# Changing a nanobody against a Micromonospora cellulose binding domain-containing protein

The target was a cellulose binding domain-containing protein from Micromonospora, possibly just one domain of it: MTGRYRVVQSFDGGFIGEVLIVNASRVDRGWTVRIHFGRGRLVTSWVEGAPQGTARQFDGGFSYVSGVSVPAGGSVPLRFHMEWASSTPRGCTVDGVRCSGL

The starting nanobody, numbered sequentially along its chain, was: QWQLVESGGGLVQAGGSLRLSCTASGFTLSTYRTGWYRQTAGNEREWVAFIERSGKTYYADSVKGRFTISRDNAKNTVYLQMNSLKPEDTAVYYCATYSRGRGFTTSWGQGTPVTVSS

A model of the two together, with the target as the first chain:
Amino acid sequence: MTGRYRVVQSFDGGFIGEVLIVNASRVDRGWTVRIHFGRGRLVTSWVEGAPQGTARQFDGGFSYVSGVSVPAGGSVPLRFHMEWASSTPRGCTVDGVRCSGL
Amino acid sequence: QWQLVESGGGLVQAGGSLRLSCTASGFTLSTYRTGWYRQTAGNEREWVAFIERSGKTYYADSVKGRFTISRDNAKNTVYLQMNSLKPEDTAVYYCATYSRGRGFTTSWGQGTPVTVSS
């Protein structure tokens, strides 16, 4: 399971970010994202085109546990709105593997 | 006390239009950034549109060209004009503002349901 980070939209003082979760394996897999920015608050997070998982906010970041598996060879975008933060992460992992796009 | 109240939701045919309202009480809405979000059954709230204090607007790709966010300062209200509605726009729509006070504060309304029939 891998993740690619990008900024979808920047605002004054906040942004919409994305981690694209990619399942390059031959089996359906769940996933866990952990991302932090050093400051700021999560407004909301969502997975586009898939059932919800569970977000746990911490100071300056959040973790997100998938609600359903990503199909073998598939992908899903995790998107989120952060406020009071710059869009450059201090850390980003999917299942402990460092995200690309940093 | 700060409150946001959404209204204007309802049942509409695909291709139709609705205008949602988000009216603030207890504060001046134009001094804060305001967003519209939507939540389908079994999902989280996803971002739809955003208006800055300056009046600059932003839209999610799925609604660009169909939805317009605007603000009427005299009515202390932010609107979401939704045109060319599709069944996938069916959701509960929420507005939210963001302030820095004692801790970071997000103020949400109660939501207004929108159903788009095919």

All structures and effects on binding were computed rather than measured, so they may be mistaken.

## Step 1: Y98→F

Y98, in the binder's CDR3, rested against target V43, H81 and E83. Predicted affinity was higher with phenylalanine, and this design became the template for further changes.

The ring kept the same neighbours. Elsewhere, binder R100 moved away from target R39 while binder E46 approached target E48, trading one like-charge pairing for another. The tyrosine hydroxyl had shown no hydrogen bond to the target, so removing it may have avoided the cost of burying an unpaired polar group.

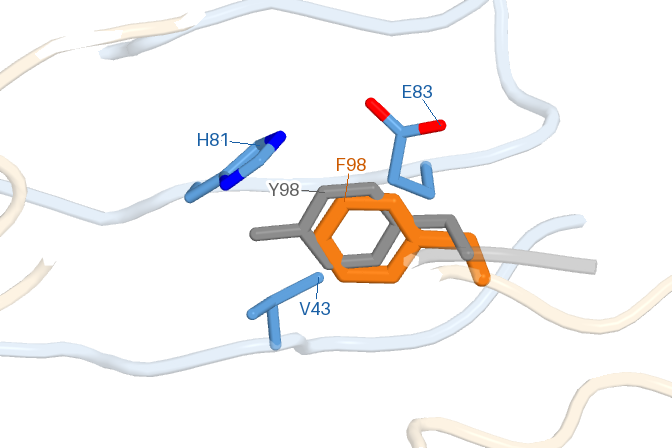
Y98→F beside target V43, H81 and E83, with the old side chain gray, the new one orange and target residues blue. These views use one predicted model apiece and draw its polar contacts as dashes; some don't hold up in repeat predictions, and the text doesn't count them.

## Step 2: F98→H

Histidine replaced binder F98, still seated on target V43, H81 and E83. Predicted affinity was essentially unchanged, and the template kept F98.

H98 touched target V43, E83 and W84 but no longer H81. A smaller, more polar ring apparently covered this patch about as well, suggesting that its flat shape counted.

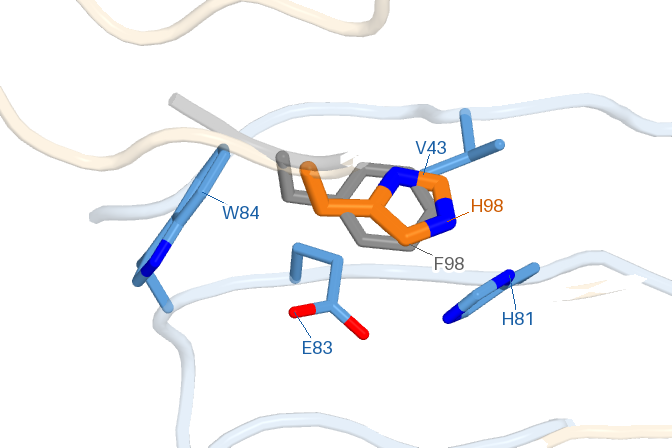
F98→H with target V43, H81, E83 and W84.

## Step 3: Y58→F + F98→S

Binder Y58, in CDR2, lay against target Q9 and F11, while binder F98 covered target V43, H81 and E83. Changing both gave much lower predicted affinity, and neither change was kept.

F58 preserved the tyrosine's contacts, but S98 only grazed target E83, and binder R33 and E52 lost packing against the target's D12–G13 loop. A gap left at 98 was a plausible cause, although the changes were not separated.

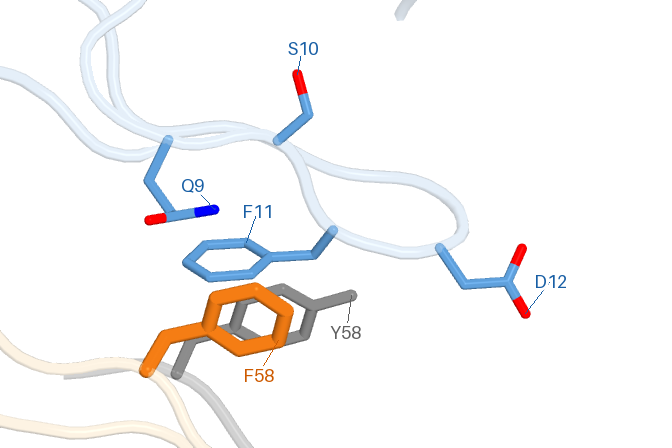
Y58→F near target Q9, S10, F11 and D12.

## Step 4: F50→G

The binder's CDR2 residue F50 pressed against target F11 and H81. With glycine there, predicted affinity was far lower, so the template stood.

The complex could not be modelled reliably, leaving no new contacts to interpret. Removing the side chain probably emptied a space between aromatic residues, and glycine may also have loosened the binder's backbone.

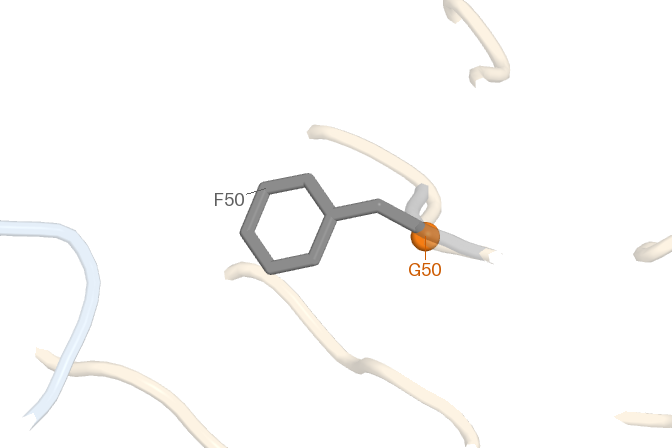
F50→G, with the old binder overlaid on the new pose and no target residue near enough to draw.

## Step 5: E52→D + F98→E

In CDR2, binder E52 hydrogen bonded to the backbone of target D12 despite their shared negative charge. Binder F98 sat on target V43, H81 and E83. This pair lowered predicted affinity sharply and was dropped.

The shorter D52 made no lasting target contact, and E98 exchanged the ring's packing for a negative charge beside target E83. Lost reach, lost packing and repulsion could all have contributed.

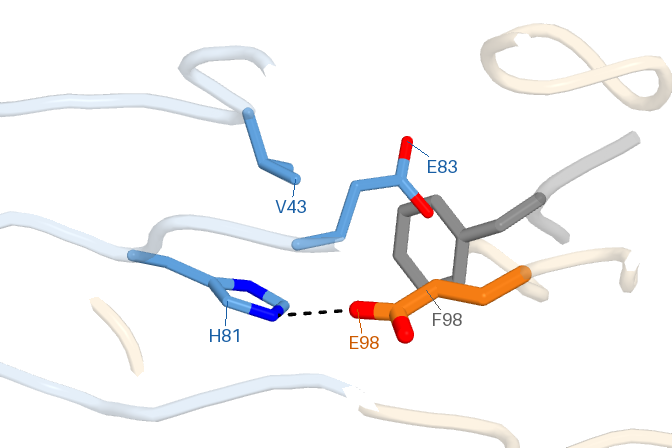
F98→E next to target V43, H81 and E83.

## Step 6: F50→W

Tryptophan took the place of binder F50, against target F11 and H81. Predicted affinity came out much lower, and F50 stayed.

No dependable binding arrangement emerged. Taken with the glycine result, this suggested a space suited to a six-membered ring, with too little room for the wider indole.

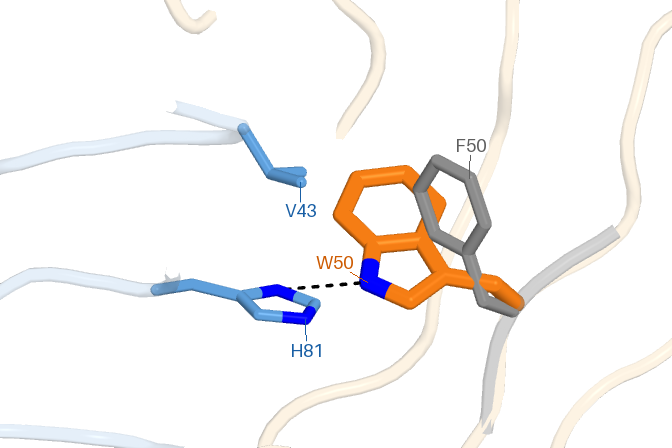
F50→W with target V43 and H81, the old binder superimposed on the new pose.

## Step 7: E52→K + S54→N

Both changes fell in the binder's CDR2, where E52 bonded to the backbone of target D12 and S54 had no consistent target partner. The result was far lower predicted affinity, leaving the template as it was.

The binder's placement became uncertain, so contacts could not explain the loss. Lysine might look attractive beside an aspartate, but its side chain cannot accept a backbone hydrogen bond as glutamate can. That may have mattered, though S54→N could also have contributed.

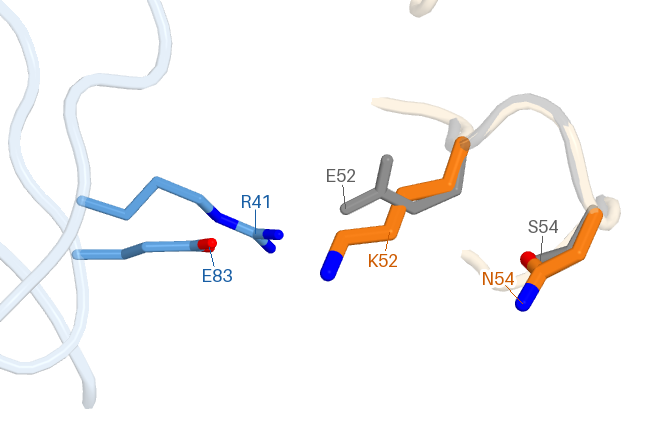
E52→K + S54→N with target R41 and E83, the old binder laid over the new pose.

## Step 8: E52→D + Y58→F

Binder E52 reached the backbone of target D12, and binder Y58 leaned on target Q9 and F11. Predicted affinity was lower after these two conservative changes, and they were set aside.

F58 retained its neighbours, while D52 lost hold of the target. Binder R53 formed a new salt bridge with target D12, which apparently did not make up for the shortened acid, the missing hydroxyl or both.

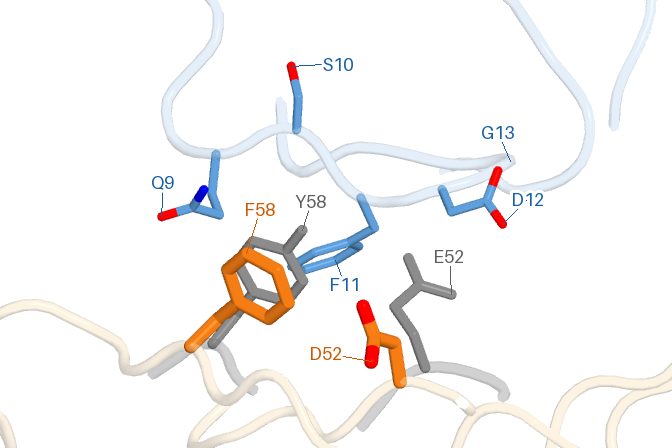
E52→D + Y58→F along target Q9, S10, F11, D12 and G13.

## Step 9: Y58→S + F104→M

Binder Y58 touched target Q9 and F11, while F104, in the binder's CDR3, nestled among target R41, E83 and W84. Replacing both rings left predicted affinity far lower, and the template was retained.

The binder adopted a different pose, with S58 making no steady contact and M104 meeting target L42, V43 and Q57. The rings may have helped fix its orientation by holding separate patches.

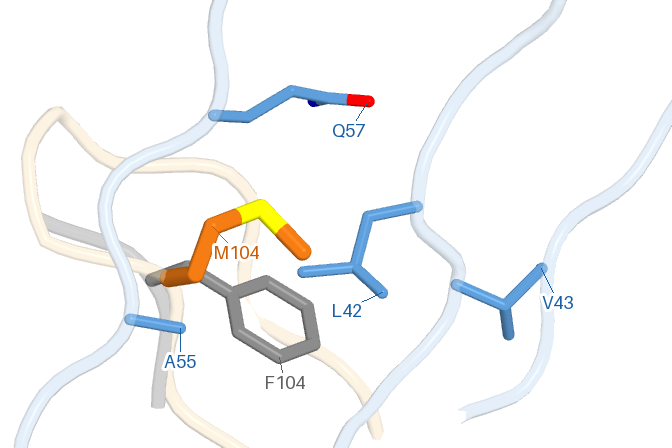
F104→M with target L42, V43, A55 and Q57, the old binder overlaid on the new pose.

## Step 10: Y58→F + F104→S

Here binder Y58, beside target Q9 and F11, lost its hydroxyl, and binder F104, beside target R41, E83 and W84, became serine. Much lower predicted affinity followed, so neither change carried forward.

F58 packed as the tyrosine had, whereas S104 merely brushed target R41. Binder T106 gained a hydrogen bond to that arginine. The lost packing at 104 offered a likely explanation, without excluding a cost at 58.

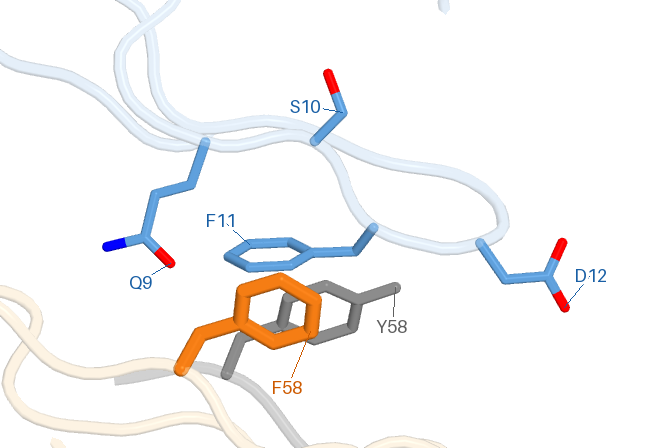
Y58→F alongside target Q9, S10, F11 and D12.

## Step 11: Y58→V

Binder Y58, on target Q9 and F11, was changed alone to valine. Predicted affinity was far lower, and the template kept its tyrosine.

V58 still touched both residues, so its partners alone did not explain the result. Elsewhere, binder R33 moved from target G13 to F11, and binder Y37 lost contact with target V43. A short, branched side chain probably could not supply the broad surface of a ring.

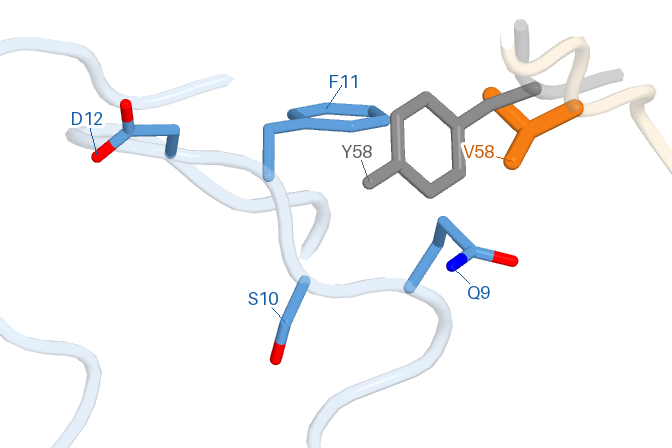
Y58→V with target Q9, S10, F11 and D12.

## Step 12: R100→Q + T105→L

In the binder's CDR3, R100 had only a glancing contact with target W84, and T105 had no regular target contact. Together the changes made predicted affinity much lower, and both were discarded.

Neither new residue engaged the target steadily. The pose shifted, and binder R33 and E52 lost packing on target G13 and D12, respectively. Direct contacts explained little, but the changes may have altered the shape of CDR3.

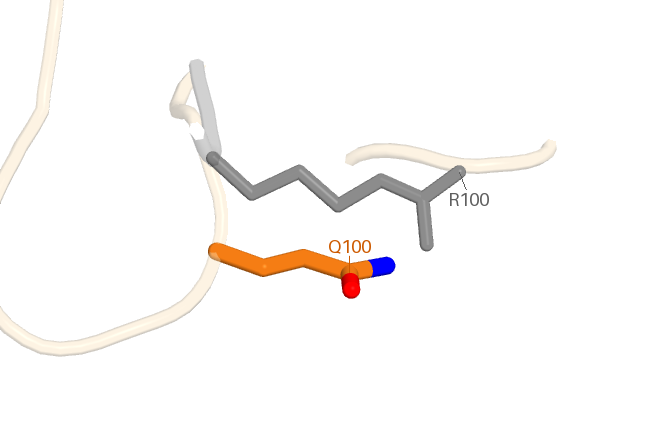
R100→Q, with the old binder superimposed on the new pose and no target residue close enough to show.

## Step 13: R33→Y + Y58→S

R33, in the binder's CDR1, touched target G13 and formed a salt bridge with target E83. Binder Y58 rested on target Q9 and F11. This variant had far lower predicted affinity and did not replace the template.

The binder docked differently, with Y33 just reaching target R41 and S58 lacking a stable partner. The loss fitted the apparent need for a ring at 58, while the share due to R33→Y remained unknown.

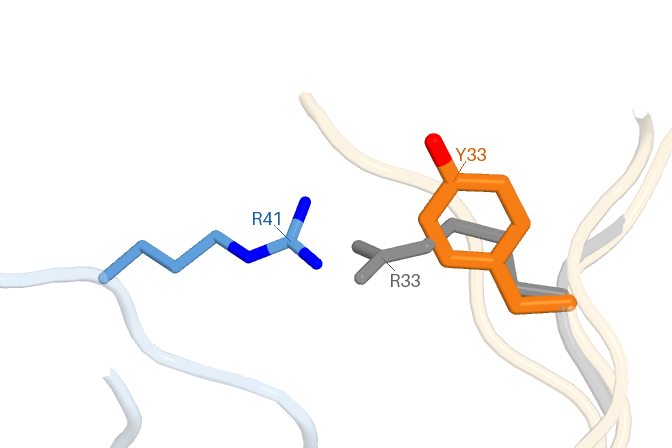
R33→Y near target R41, the old binder laid over the new pose.

## Step 14: F50→W + F104→D

Two binder phenylalanines changed: F50, against target F11 and H81, and F104, against target R41, E83 and W84. Predicted affinity ended up much lower, and the template stayed in place.

The modelled pose was too uncertain to read contacts from. F50→W had already caused a large loss alone, so little could be inferred about aspartate at 104 except that it provided no rescue.

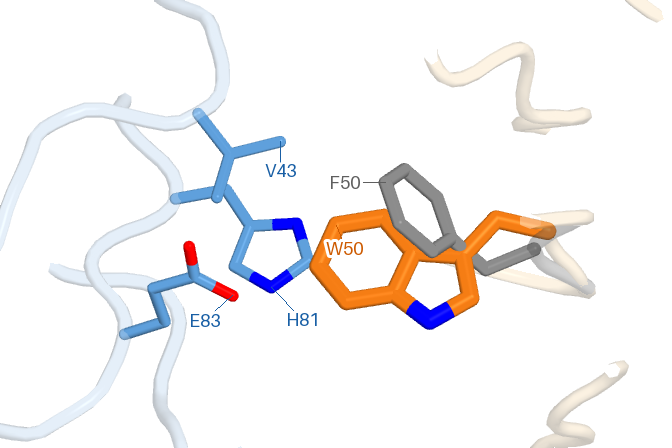
F50→W with target V43, H81 and E83, the old binder overlaid on the new pose.

## Step 15: F50→Y + T106→I

Binder F50 lay against target F11 and H81, while T106, in the binder's CDR3, skimmed target V43. The pair gave higher predicted affinity, and both changes joined F98 in the template.

Y50 kept the ring's contacts and added packing and a hydrogen bond with target E83. I106 settled against target V43 and W84. Binder F98 also reached target W84, while binder F104 lost contact with target E83. A hydroxyl with a partner and a fuller hydrophobic patch could each have helped, but neither was tested alone.

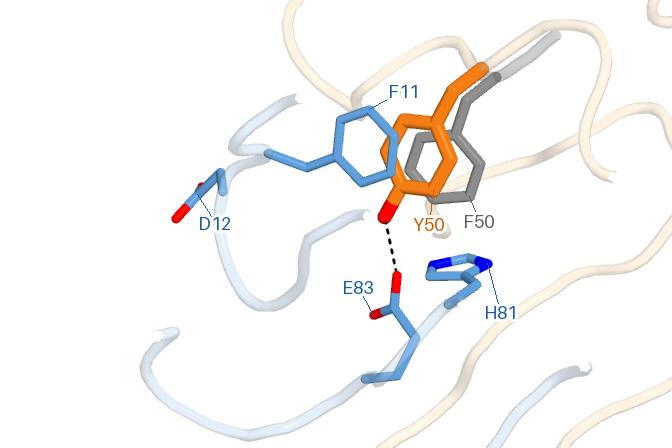
F50→Y among target F11, D12, H81 and E83.

## Step 16: Y58→N + F104→W

In the new template, binder Y58 still met target Q9 and F11. Binder F104 touched target R41 and W84 and made a backbone hydrogen bond with that arginine. Predicted affinity was far lower with these changes, and they were not kept.

No trustworthy pose was found. Asparagine removed the ring at 58 and tryptophan may have crowded the space at 104, but there were no contacts to support either explanation.

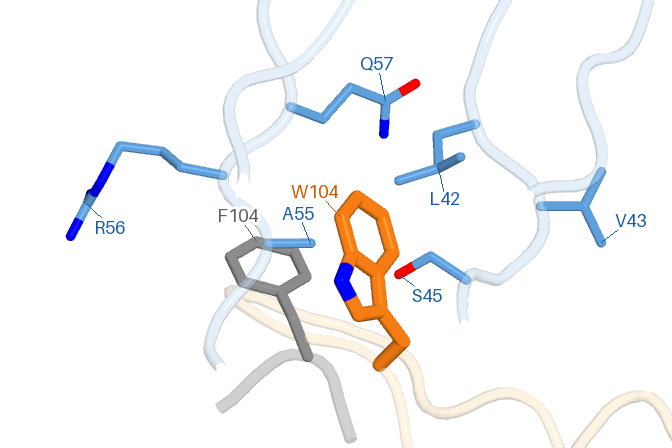
F104→W with target L42, V43, S45, A55, R56 and Q57, the old binder superimposed on the new pose.

## Step 17: R33→P + F104→Y

Binder R33 hydrogen bonded to the backbone of target D12, touched target G13 and formed a salt bridge with target E83. Binder F104 lay against target R41 and W84, with a backbone hydrogen bond to the former. Predicted affinity was higher, and both changes entered the template.

P33 only grazed target E83. Y104 kept the backbone bond and the contact with target W84, but no longer packed against target R41. In the binder's framework, G42 gained a backbone hydrogen bond to target Q52, and E44 gained packing on target S45 and Q52. Contacts at the changed positions did not explain the gain. Proline may have stiffened CDR1 or let the framework sit closer, though its effect could not be separated from the tyrosine's.

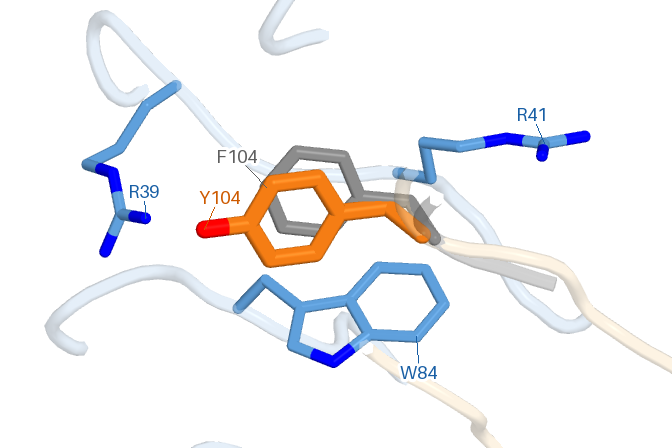
F104→Y beside target R39, R41 and W84.

## The resulting design and what the predictions favored

The best design carried R33→P + F50→Y + Y98→F + F104→Y + T106→I. Its predicted affinity was far higher than the starting nanobody's, and its interface was modelled with confidence.

Its sequence was: QWQLVESGGGLVQAGGSLRLSCTASGFTLSTYPTGWYRQTAGNEREWVAYIERSGKTYYADSVKGRFTISRDNAKNTVYLQMNSLKPEDTAVYYCATFSRGRGYTISWGQGTPVTVSS

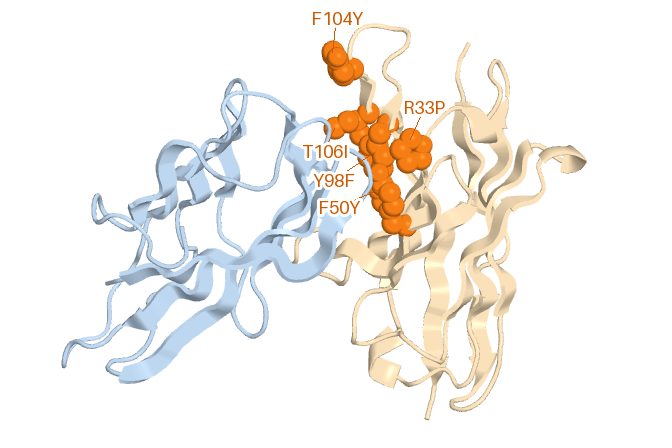
The whole final complex, with the target pale blue, the binder pale orange and side chains that differ from the start as orange spheres.

The predictions favored aromatic rings laid across the target's strands. At binder position 50, that meant phenylalanine or tyrosine against target F11 and H81, with tyrosine also bonding to target E83. Tyrosine at 58 covered target Q9 and F11. At 98, over target V43 and E83, phenylalanine outperformed tyrosine, and histidine did about as well as phenylalanine. Phenylalanine or tyrosine at 104 and isoleucine at 106 covered the area around target R41, V43 and W84.

The favored designs also kept glutamate at 52, long enough to reach the backbone of target D12, whereas the salt bridge from binder R33 was dispensable, at least with P33 and Y104 together. The binder's framework supplied much of the remaining interface, though it was never varied: Y37 and W108 met target V43, R45 made a backbone bond to target T44, E44 and E46 touched target W46, and W47 spanned target Q9, F11, I16 and W46.

The clearest changes to avoid were glycine or tryptophan at 50 and valine at 58, each predicted to be very costly alone. Paired changes argued more tentatively against non-aromatic residues at 98 or 104, small polar residues at 58, a shorter or positive side chain at 52, and R100→Q + T105→L in CDR3.